Researcher: The target is an S1 motif domain-containing protein from Actinomycetes.

Target sequence: MQQVGQIVRGRVTKLVPFGAFVRIEDRRDGFEGLVHNTELAAGQVDKPEDIVQVGDDLRVKIIDVDPKRRRITLSRKQAIAAG

Starting antibody Fv, numbered sequentially along each chain: VH: QVQLQQPGTELVKPGASVKLSCKASGYTFTRDGMHWVKQRPGQGLEWIGHIVEVFNTINYNEKFKRMATLTVDKSSSTAYMQLSSLTSEDSAVYYCARTTGFFFMELEYWGQGTSVTVSS VL: EIQMTQTTSSLSASLGDRVTISCRASQDIENFLNWYQQKPDGTVKLLIYYASNLESGVPSRFSGSGSGTDYSLTISNLEQEDIATYFCQQSYGSTSTFGGGTKLEIK

A model of the two together, with the target as the first chain:
């Protein structure tokens, strides 16, 4: 069960100009996880390739779950801040 | 039910500024991105920019960056766009629109638009 | 910035027709493509998101297709209420852009 505020592990599956798509570990329900550029790291992130690459394992915080769109919004920045 | 309320018309003089409002109801205002879209009479839609207040994120189309300023007032659930140094080219309908999921760009809900007329 | 082209600016069709509206992107946008309907009174609705997903409450006679740079909106069994202007929008870039629109009229 996924909850807003939970820190989970995931793997980067795809990079797009606005962020990184992440498959959350042990999740198979077809929801897409996104880490937006502003949530990849502290400071300015111009493109996701500067911070992560496809295949990377990340710790990420669940910020939002949208069942209608089958989407999860994630933050790497907030997972790092939590330690 | 999600609703976005905009005033119907604004009449402004060339060189002046106008501050357009978009009052949101029926959802948690701070969890979504608010977008602004311009449409000149008889023409298509132009994306101006969006604001995601909870993440302090504002992105502009470069064309509008020097004249548009996006803000929100959480206490009144109202988004604002200020347009400065107006010319006749700025006469248009201006829509606010909401996306689901903070940073996504699917504009699910639209206001009715504010018709801005710039004339001497 | 990513340019979106709808080469047909105006289209006439009869009730019951099947119509297809095309949209081309200046680069691969990986299905980050949305379709909107603007009624003559100015009301705008989202029809299709991510190239082919039907938005809730939109009639099933609307469908989206395409990939890469080439995308289409299809309206089957055209009805009077479908008189509108149709816009594509790319949601792939850090900033978004719309196509120029295709105005659909009943002849």
């Amino acid at each position: 069960m996924q909850q807003v505020g939970q820190i989970v592990r995931g793997r980067v599956t795809k990079l797009v100009p606005f962020g990184a798509f992440v498959r959350i570990e042990d999740r198979r329900d077809g929801f897409e996880g996104l880490v937006h550029n502003t949530e990849l790291a502290a400071g300015q992130v111009d493109k996701p390739e500067d911070i992560v690459q496809v295949g990377d394992d990340l710790r990420v915080k669940i910020i939002d779950v949208d069942p209608k769109r089958r989407r999860i919004t994630l933050s790497r920045k907030q997972a790092i801040a939590a330690g | 039910q999600v609703q976005l309320q905009q005033p119907g018309t604004e009449l402004v003089k060339p060189g002046a500024s106008v501050k357009l409002s978009c009052k949101a109801s029926g959802y948690t205002f701070t969890r979504d991105g608010m977008h602004w879209v311009k449409q000149r009479p008889g023409q298509g839609l132009e994306w101006i920019g969006h604001i995601v207040e909870v993440f302090n994120t504002i992105n502009y189309n470069e064309k509008f960056k020097r004249m548009a300023t996006l803000t929100v007032d959480k206490s009144s659930s109202t988004a604002y766009m200020q347009l400065s140094s107006l010319t006749s080219e700025d006469s248009a309908v201006y829509y606010c629109a909401r996306t689901t999921g903070f940073f996504f760009m699917e504009l699910e809900y639209w206001g009715q638009g504010t018709s801005v007329t710039v004339s001497s | 910035e990513i340019q979106m082209t709808q080469t047909t600016s105006s289209l006439s069709a009869s009730l019951g027709d099947r119509v297809t509206i095309s949209c081309r992107a200046s680069q691969d946008i990986e299905n980050f493509l949305n379709w909107y309907q603007q009624k003559p009174d100015g009301t705008v609705k989202l029809l299709i998101y991510y190239a082919s997903n039907l938005e809730s409450g939109v009639p099933s006679r609307f469908s989206g297709s395409g990939s890469g740079t080439d995308y289409s909106l299809t309206i089957s069994n055209l009805e009077q209420e479908d008189i509108a202007t149709y816009f594509c929008q790319q949601s792939y870039g850090s900033t978004s852009t719309f196509g120029g629109g295709t105005k659909l009229e009943i002849k």

Modeller: All structures and outcomes here come from prediction, and none is a measurement of binding.

Researcher: What does VL Tyr49→Arg do to the starting design?

Modeller: It is predicted to be strongly deleterious. This framework tyrosine rests against target Arg69, and with arginine in its place the antibody has no reliable modelled position on the target. The likely trouble is a positive charge brought up to the target's basic Lys68 and Arg69. The starting design remains the reference, the best so far, on which each new mutant is built.

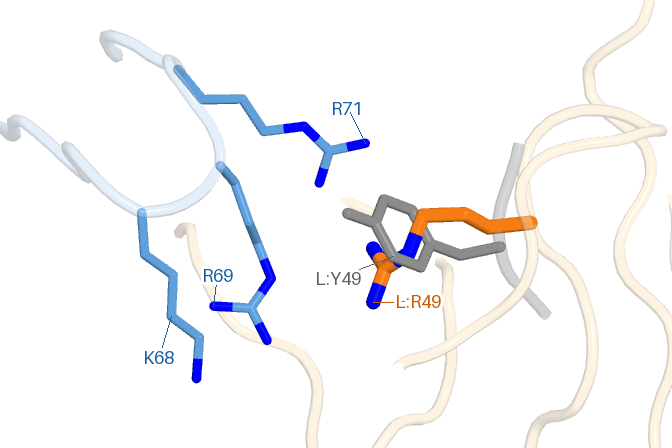
VL Tyr49→Arg near target Lys68, Arg69 and Arg71, with the old side chain gray, the new one orange and target residues blue. Dashes in these pictures mark polar contacts in a single prediction; the description keeps to bonds found in a majority of the models.

Researcher: And VH Thr100→His, in CDR-H3?

Modeller: That is predicted to be neutral. Threonine hydrogen-bonds to target Asp66 and Arg69, whereas histidine simply leans against Asp66. Those bonds appear dispensable, or the new contact makes up for them. Neutral swaps are not carried forward, so threonine stays.

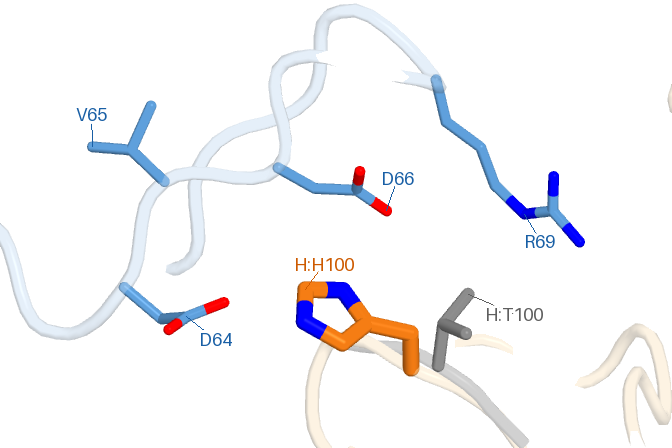
VH Thr100→His with target Asp64, Val65, Asp66 and Arg69.

Researcher: How about VH Phe103→Val, further along that loop?

Modeller: The modelled interaction is about as strong as before. Phenylalanine lies against target His36, and valine keeps that contact while also meeting Phe18 and Leu34. A smaller hydrophobic side chain seems able to stand in for the ring.

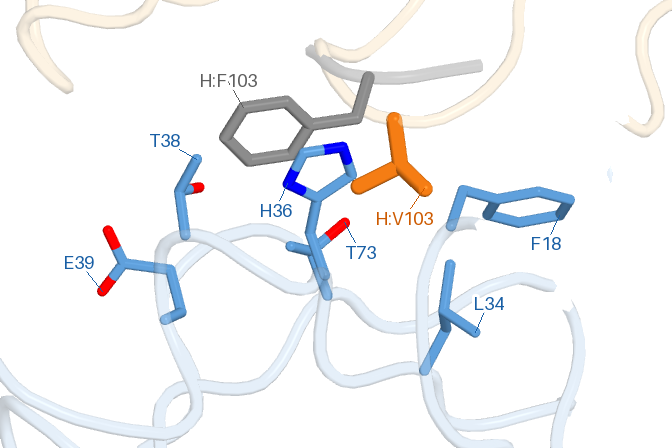
VH Phe103→Val with target Phe18, Leu34 and His36 among the surrounding residues.

Researcher: What about VH Phe103→Arg?

Modeller: This mutant is expected to be a much weaker binder, and it is dropped. Where phenylalanine sits against target His36, arginine yields no dependable complex whose contacts could be read. A long, charged side chain probably fits poorly by the nonpolar Phe18 and Leu34.

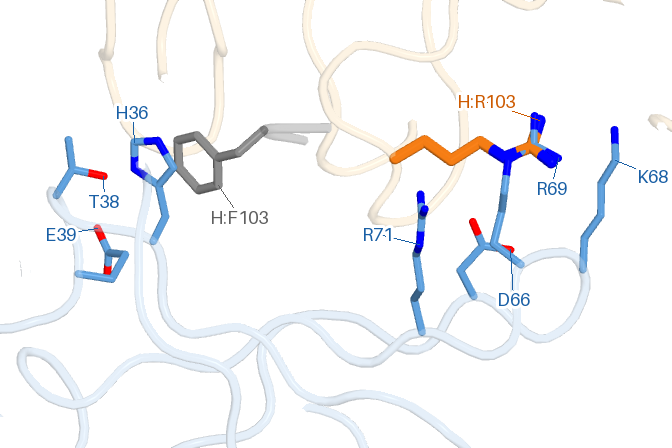
VH Phe103→Arg, superposed on the reference pose, with target His36, Thr38, Glu39 and other nearby residues.

Researcher: And VH Phe103→Ile?

Modeller: The calculation shows no real preference. Like valine, isoleucine adds target Phe18 and Leu34 to the His36 contact. Nearby, VH Phe102 trades target Asp64 for His36, and VH Glu106 gains a salt bridge to target Arg69. The longer list of contacts brings no net advantage.

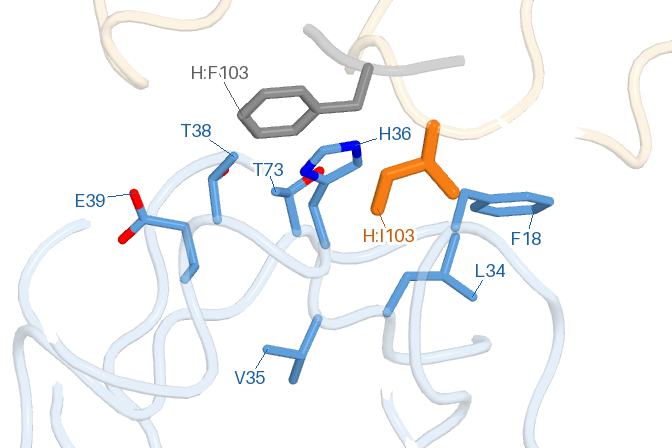
VH Phe103→Ile with target Phe18, Leu34, Val35 and His36 among its neighbors.

Researcher: What happens with VL Gly93→Tyr, in CDR-L3?

Modeller: It is expected neither to help nor to hurt. Glycine only grazes target Pro17 and Phe18, while tyrosine settles against Pro17, as aromatic rings often do with proline. However, VL Phe32 loses touch with target Val16, which may cancel the gain.

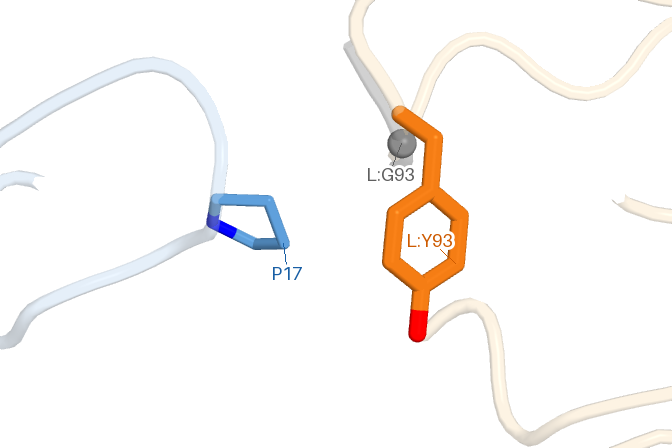
VL Gly93→Tyr beside target Pro17.

Researcher: Does VH Tyr109→Glu, at the end of CDR-H3, change anything?

Modeller: Very little, as it is predicted to be neutral. Tyrosine just brushes target Lys68, and glutamate finds no lasting partner. Its neighbor VH Glu108 loses a salt bridge to Lys68 but lies closer against Arg69. Being near a basic patch does not guarantee that an acid will pair with it.

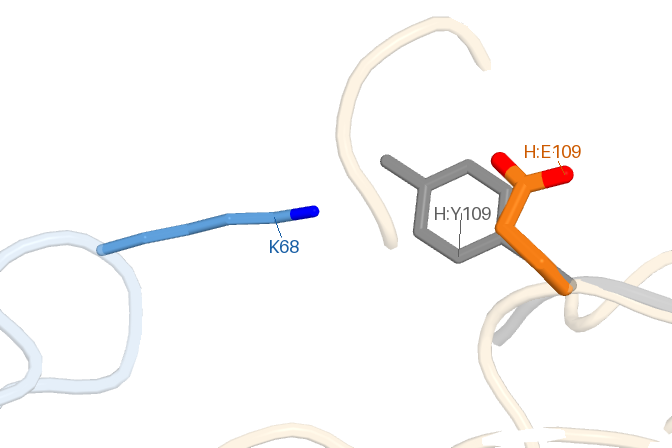
VH Tyr109→Glu near target Lys68.

Researcher: What about VL Ser56→Asp, in CDR-L2?

Modeller: The modelled interaction gets stronger, and this mutant becomes the reference. Serine and aspartate both only skim target Lys68, so direct contact does not explain it. Elsewhere, VH Arg31 draws against target Asp64, VH Phe55 against Thr73 and VH Glu108 against Arg69. Longer-range attraction to the basic loop may contribute, although the previous mutant shows that extra negative charge does not help everywhere.

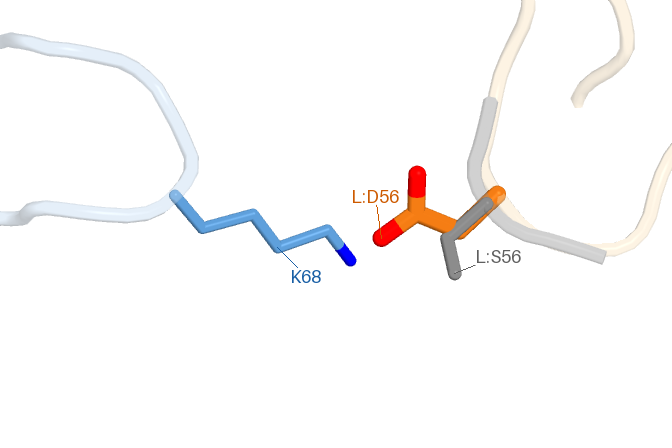
VL Ser56→Asp near target Lys68.

Researcher: With that aspartate in place, how does VH Phe104→Tyr fare?

Modeller: It is neither favored nor disfavored by the calculation. Tyrosine keeps this CDR-H3 ring's contacts with target Leu34 and Arg71, adds Phe21, and hydrogen-bonds to Glu32. Meanwhile VH Arg31 sits less snugly against target Asp64. A new hydrogen bond can be worth little when both partners must give up water to form it, which may apply here. Phenylalanine stays.

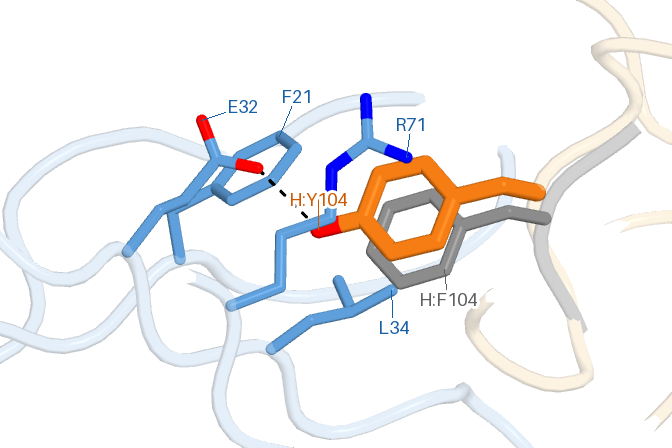
VH Phe104→Tyr with target Phe21, Glu32, Leu34 and Arg71.

Researcher: And VH Gly101→Thr, also in CDR-H3?

Modeller: That is predicted to be beneficial, and it joins VL Asp56 in the reference. Glycine makes only glancing contact with target Thr73. Threonine hydrogen-bonds to Asp66 through both side chain and backbone, and nestles against Asp66 and Arg71. VH Phe104 also reaches target Phe21, though the contacts that arrived with VL Asp56 fade. Threonine plausibly fills unused space while giving the target's carboxylate a hydroxyl partner, and it may also steady the loop.

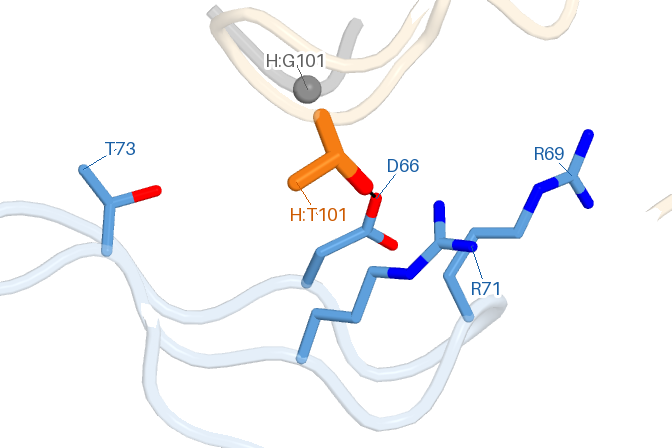
VH Gly101→Thr with target Asp66, Arg69, Arg71 and Thr73.

Researcher: What does VH Thr57→Tyr do in CDR-H2?

Modeller: It is expected to give a stronger binder, so it too enters the reference. Threonine hardly reaches target Thr38, whereas tyrosine lies against both His36 and Thr38. VH Phe55 also regains target Thr73. The larger ring probably helps by covering surface that the short side chain leaves open.

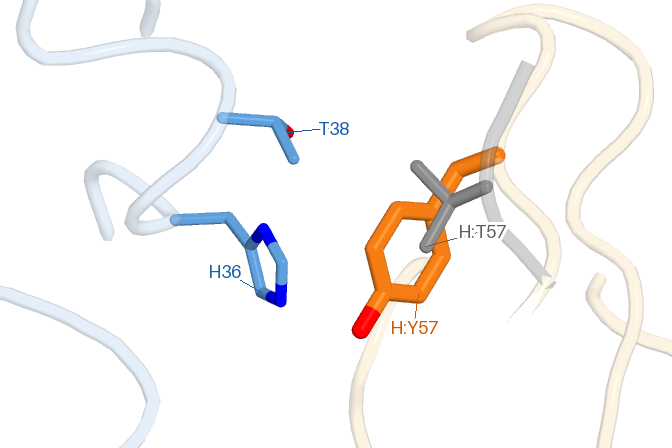
VH Thr57→Tyr with target His36 and Thr38.

Researcher: Back in CDR-H3, what about VH Glu106→Asp?

Modeller: The predicted strength is essentially unchanged. Glutamate forms a salt bridge with target Arg71, and aspartate pairs with both Arg69 and Arg71, while VL Phe32 slips off target Phe18. Either acid seems to serve, so the reference keeps glutamate.

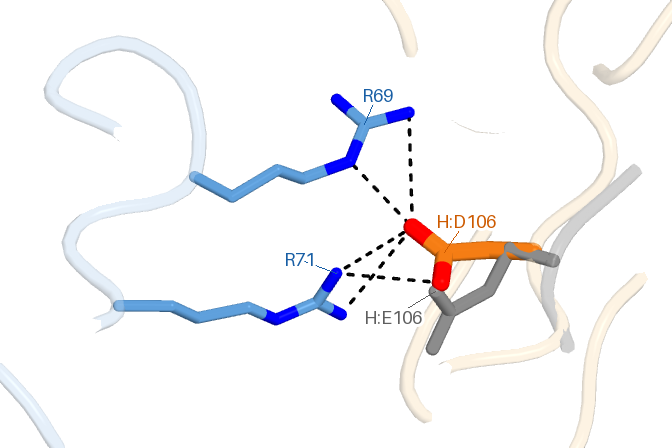
VH Glu106→Asp with target Arg69 and Arg71.

Researcher: And the same shortening nearby, VH Glu108→Asp?

Modeller: This is also predicted to be neutral. Glutamate bridges target Lys68 and Arg69, but aspartate holds only Lys68, and VH Arg98 ends up near that like-charged lysine. Both changes look unfavorable, yet neither shows in the outcome, perhaps because other binder acids still surround this loop.

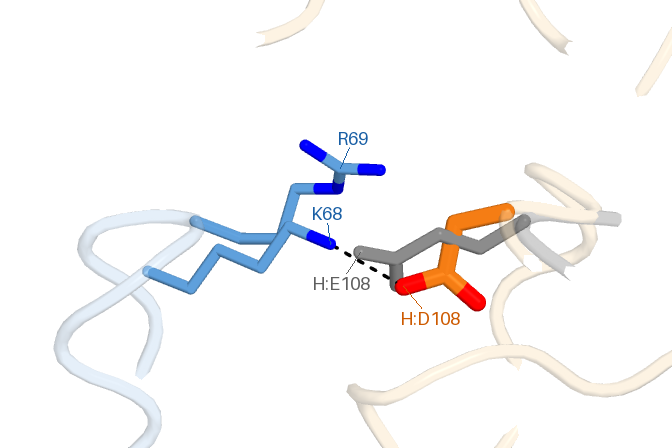
VH Glu108→Asp with target Lys68 and Arg69.

Researcher: How does VH Phe102→Pro turn out?

Modeller: The modelled interaction holds roughly level. Phenylalanine touches target Asp64 and Thr73, and proline keeps only Asp64. VH Phe103 takes over Thr73, and VH Thr101 engages Asp66 more closely. Against that, VH Phe55 loses target Glu39 and Thr73, and VL Phe32 loses Phe18. The loop appears to compensate for the missing ring, without coming out ahead.

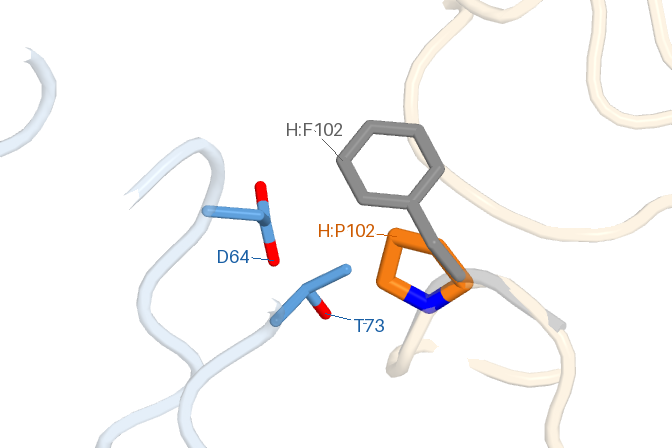
VH Phe102→Pro with target Asp64 and Thr73.

Researcher: What about VH Glu106→Trp?

Modeller: It is heavily disfavored by the calculation, and is not kept. The salt bridge to target Arg71 disappears, and the antibody adopts a different pose, with tryptophan against Phe21. Since aspartate is tolerated, the cause is probably the lost charge, the added bulk, or both.

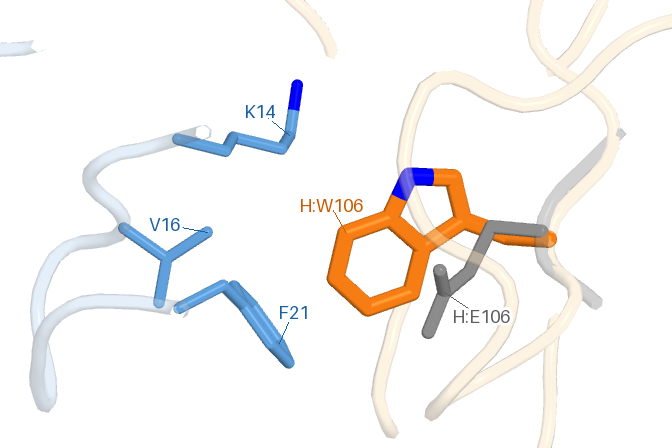
VH Glu106→Trp with target Lys14, Val16 and Phe21, the reference binder superposed on the mutant's pose.

Researcher: And VH Thr100→Leu?

Modeller: No appreciable change in binding is predicted. In the current reference, threonine hydrogen-bonds to target Asp66, and leucine gives that up to rest against Lys68. Together with the histidine mutant, this suggests that the hydroxyl at this position is optional.

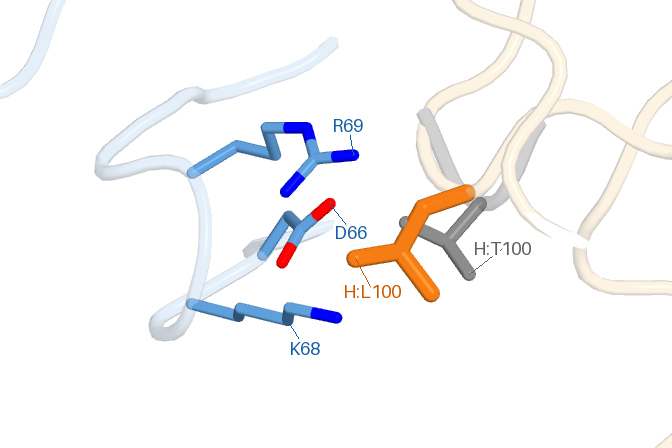
VH Thr100→Leu with target Asp66, Lys68 and Arg69.

Researcher: What does VH Phe103→Thr do?

Modeller: It is expected to hurt, so phenylalanine stays. Threonine still touches target His36, and VH Phe104 gains Phe18, but VH Arg31 loses its hydrogen bond to the backbone of target Val65 and VH Phe55 leaves Thr73. Threonine is shaped much like the tolerated valine, which points to polarity as the problem. That inference is tentative, because valine was assessed on an earlier reference.

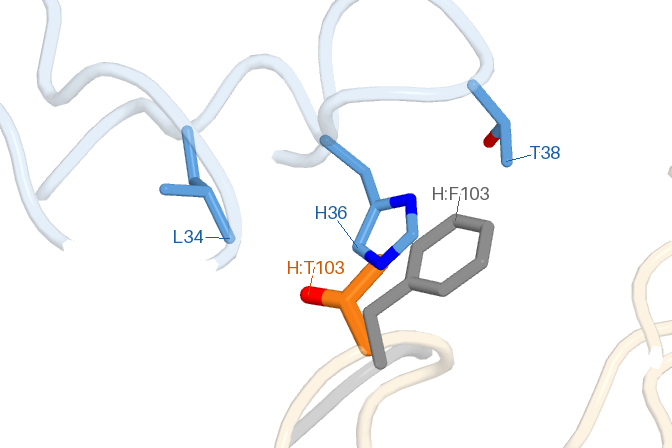
VH Phe103→Thr with target Leu34, His36 and Thr38.

Researcher: And VH Thr100→Lys?

Modeller: The modelled interaction gets weaker, and the swap is set aside. Threonine's hydrogen bond to target Asp66 goes, and lysine only brushes Asp64 and Asp66, pairing with neither. VH Arg31 again loses the Val65 backbone. Histidine and leucine forgo the threonine's bond without penalty, so the likelier cause is an unpaired positive charge near target Lys68 and Arg69.

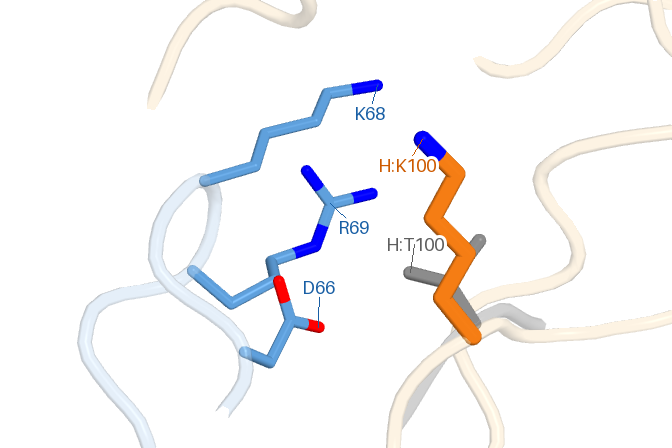
VH Thr100→Lys with target Asp66, Lys68 and Arg69.

Researcher: Which design comes out best overall?

Modeller: The one carrying VL Ser56→Asp + VH Gly101→Thr + VH Thr57→Tyr. It is expected to be a much stronger binder than the start, and its interface is modelled with confidence.

Final sequence: VH: QVQLQQPGTELVKPGASVKLSCKASGYTFTRDGMHWVKQRPGQGLEWIGHIVEVFNYINYNEKFKRMATLTVDKSSSTAYMQLSSLTSEDSAVYYCARTTTFFFMELEYWGQGTSVTVSS VL: EIQMTQTTSSLSASLGDRVTISCRASQDIENFLNWYQQKPDGTVKLLIYYASNLEDGVPSRFSGSGSGTDYSLTISNLEQEDIATYFCQQSYGSTSTFGGGTKLEIK

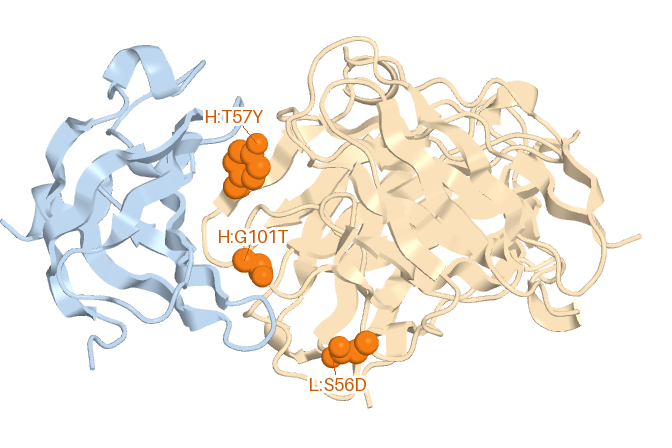
The whole final complex, with the target pale blue, the binder pale orange and the side chains that differ from the start as orange spheres.

Researcher: So what does this target want from a binder?

Modeller: The predictions favor acids facing its basic residues. VH Glu108 and VL Glu55 pair with target Lys68 and Arg69, VH Glu106 with Arg71, and VL Glu30 with Lys14. Aspartate serves equally at VH 106 or 108, and is favored at VL 56, near Lys68. The target's own acids take other partners: VH Arg31 for Asp64, and a small hydrogen-bonding side chain, VH Thr101, for Asp66.

Much of the remaining interface is aromatic. VL Phe32 and Tyr92 cover target Val16, Pro17, Phe18 and Phe21, while VH Phe104 meets Phe21, Leu34 and Arg71, and VH Phe55 meets Glu39, Ile63 and Thr73. Over His36 and Thr38, tyrosine is favored at VH 57. VH 103 suits a hydrophobic side chain, with or without a ring, and VH 102 tolerates proline.

The calculations argue against positive charge at VL 49 or VH 100, polar or charged side chains at VH 103, and a bulky aromatic replacing the acid at VH 106. Each predicted gain comes from replacing a small residue that scarcely reaches the target, though not every such swap helps, while reworking established contacts at best breaks even.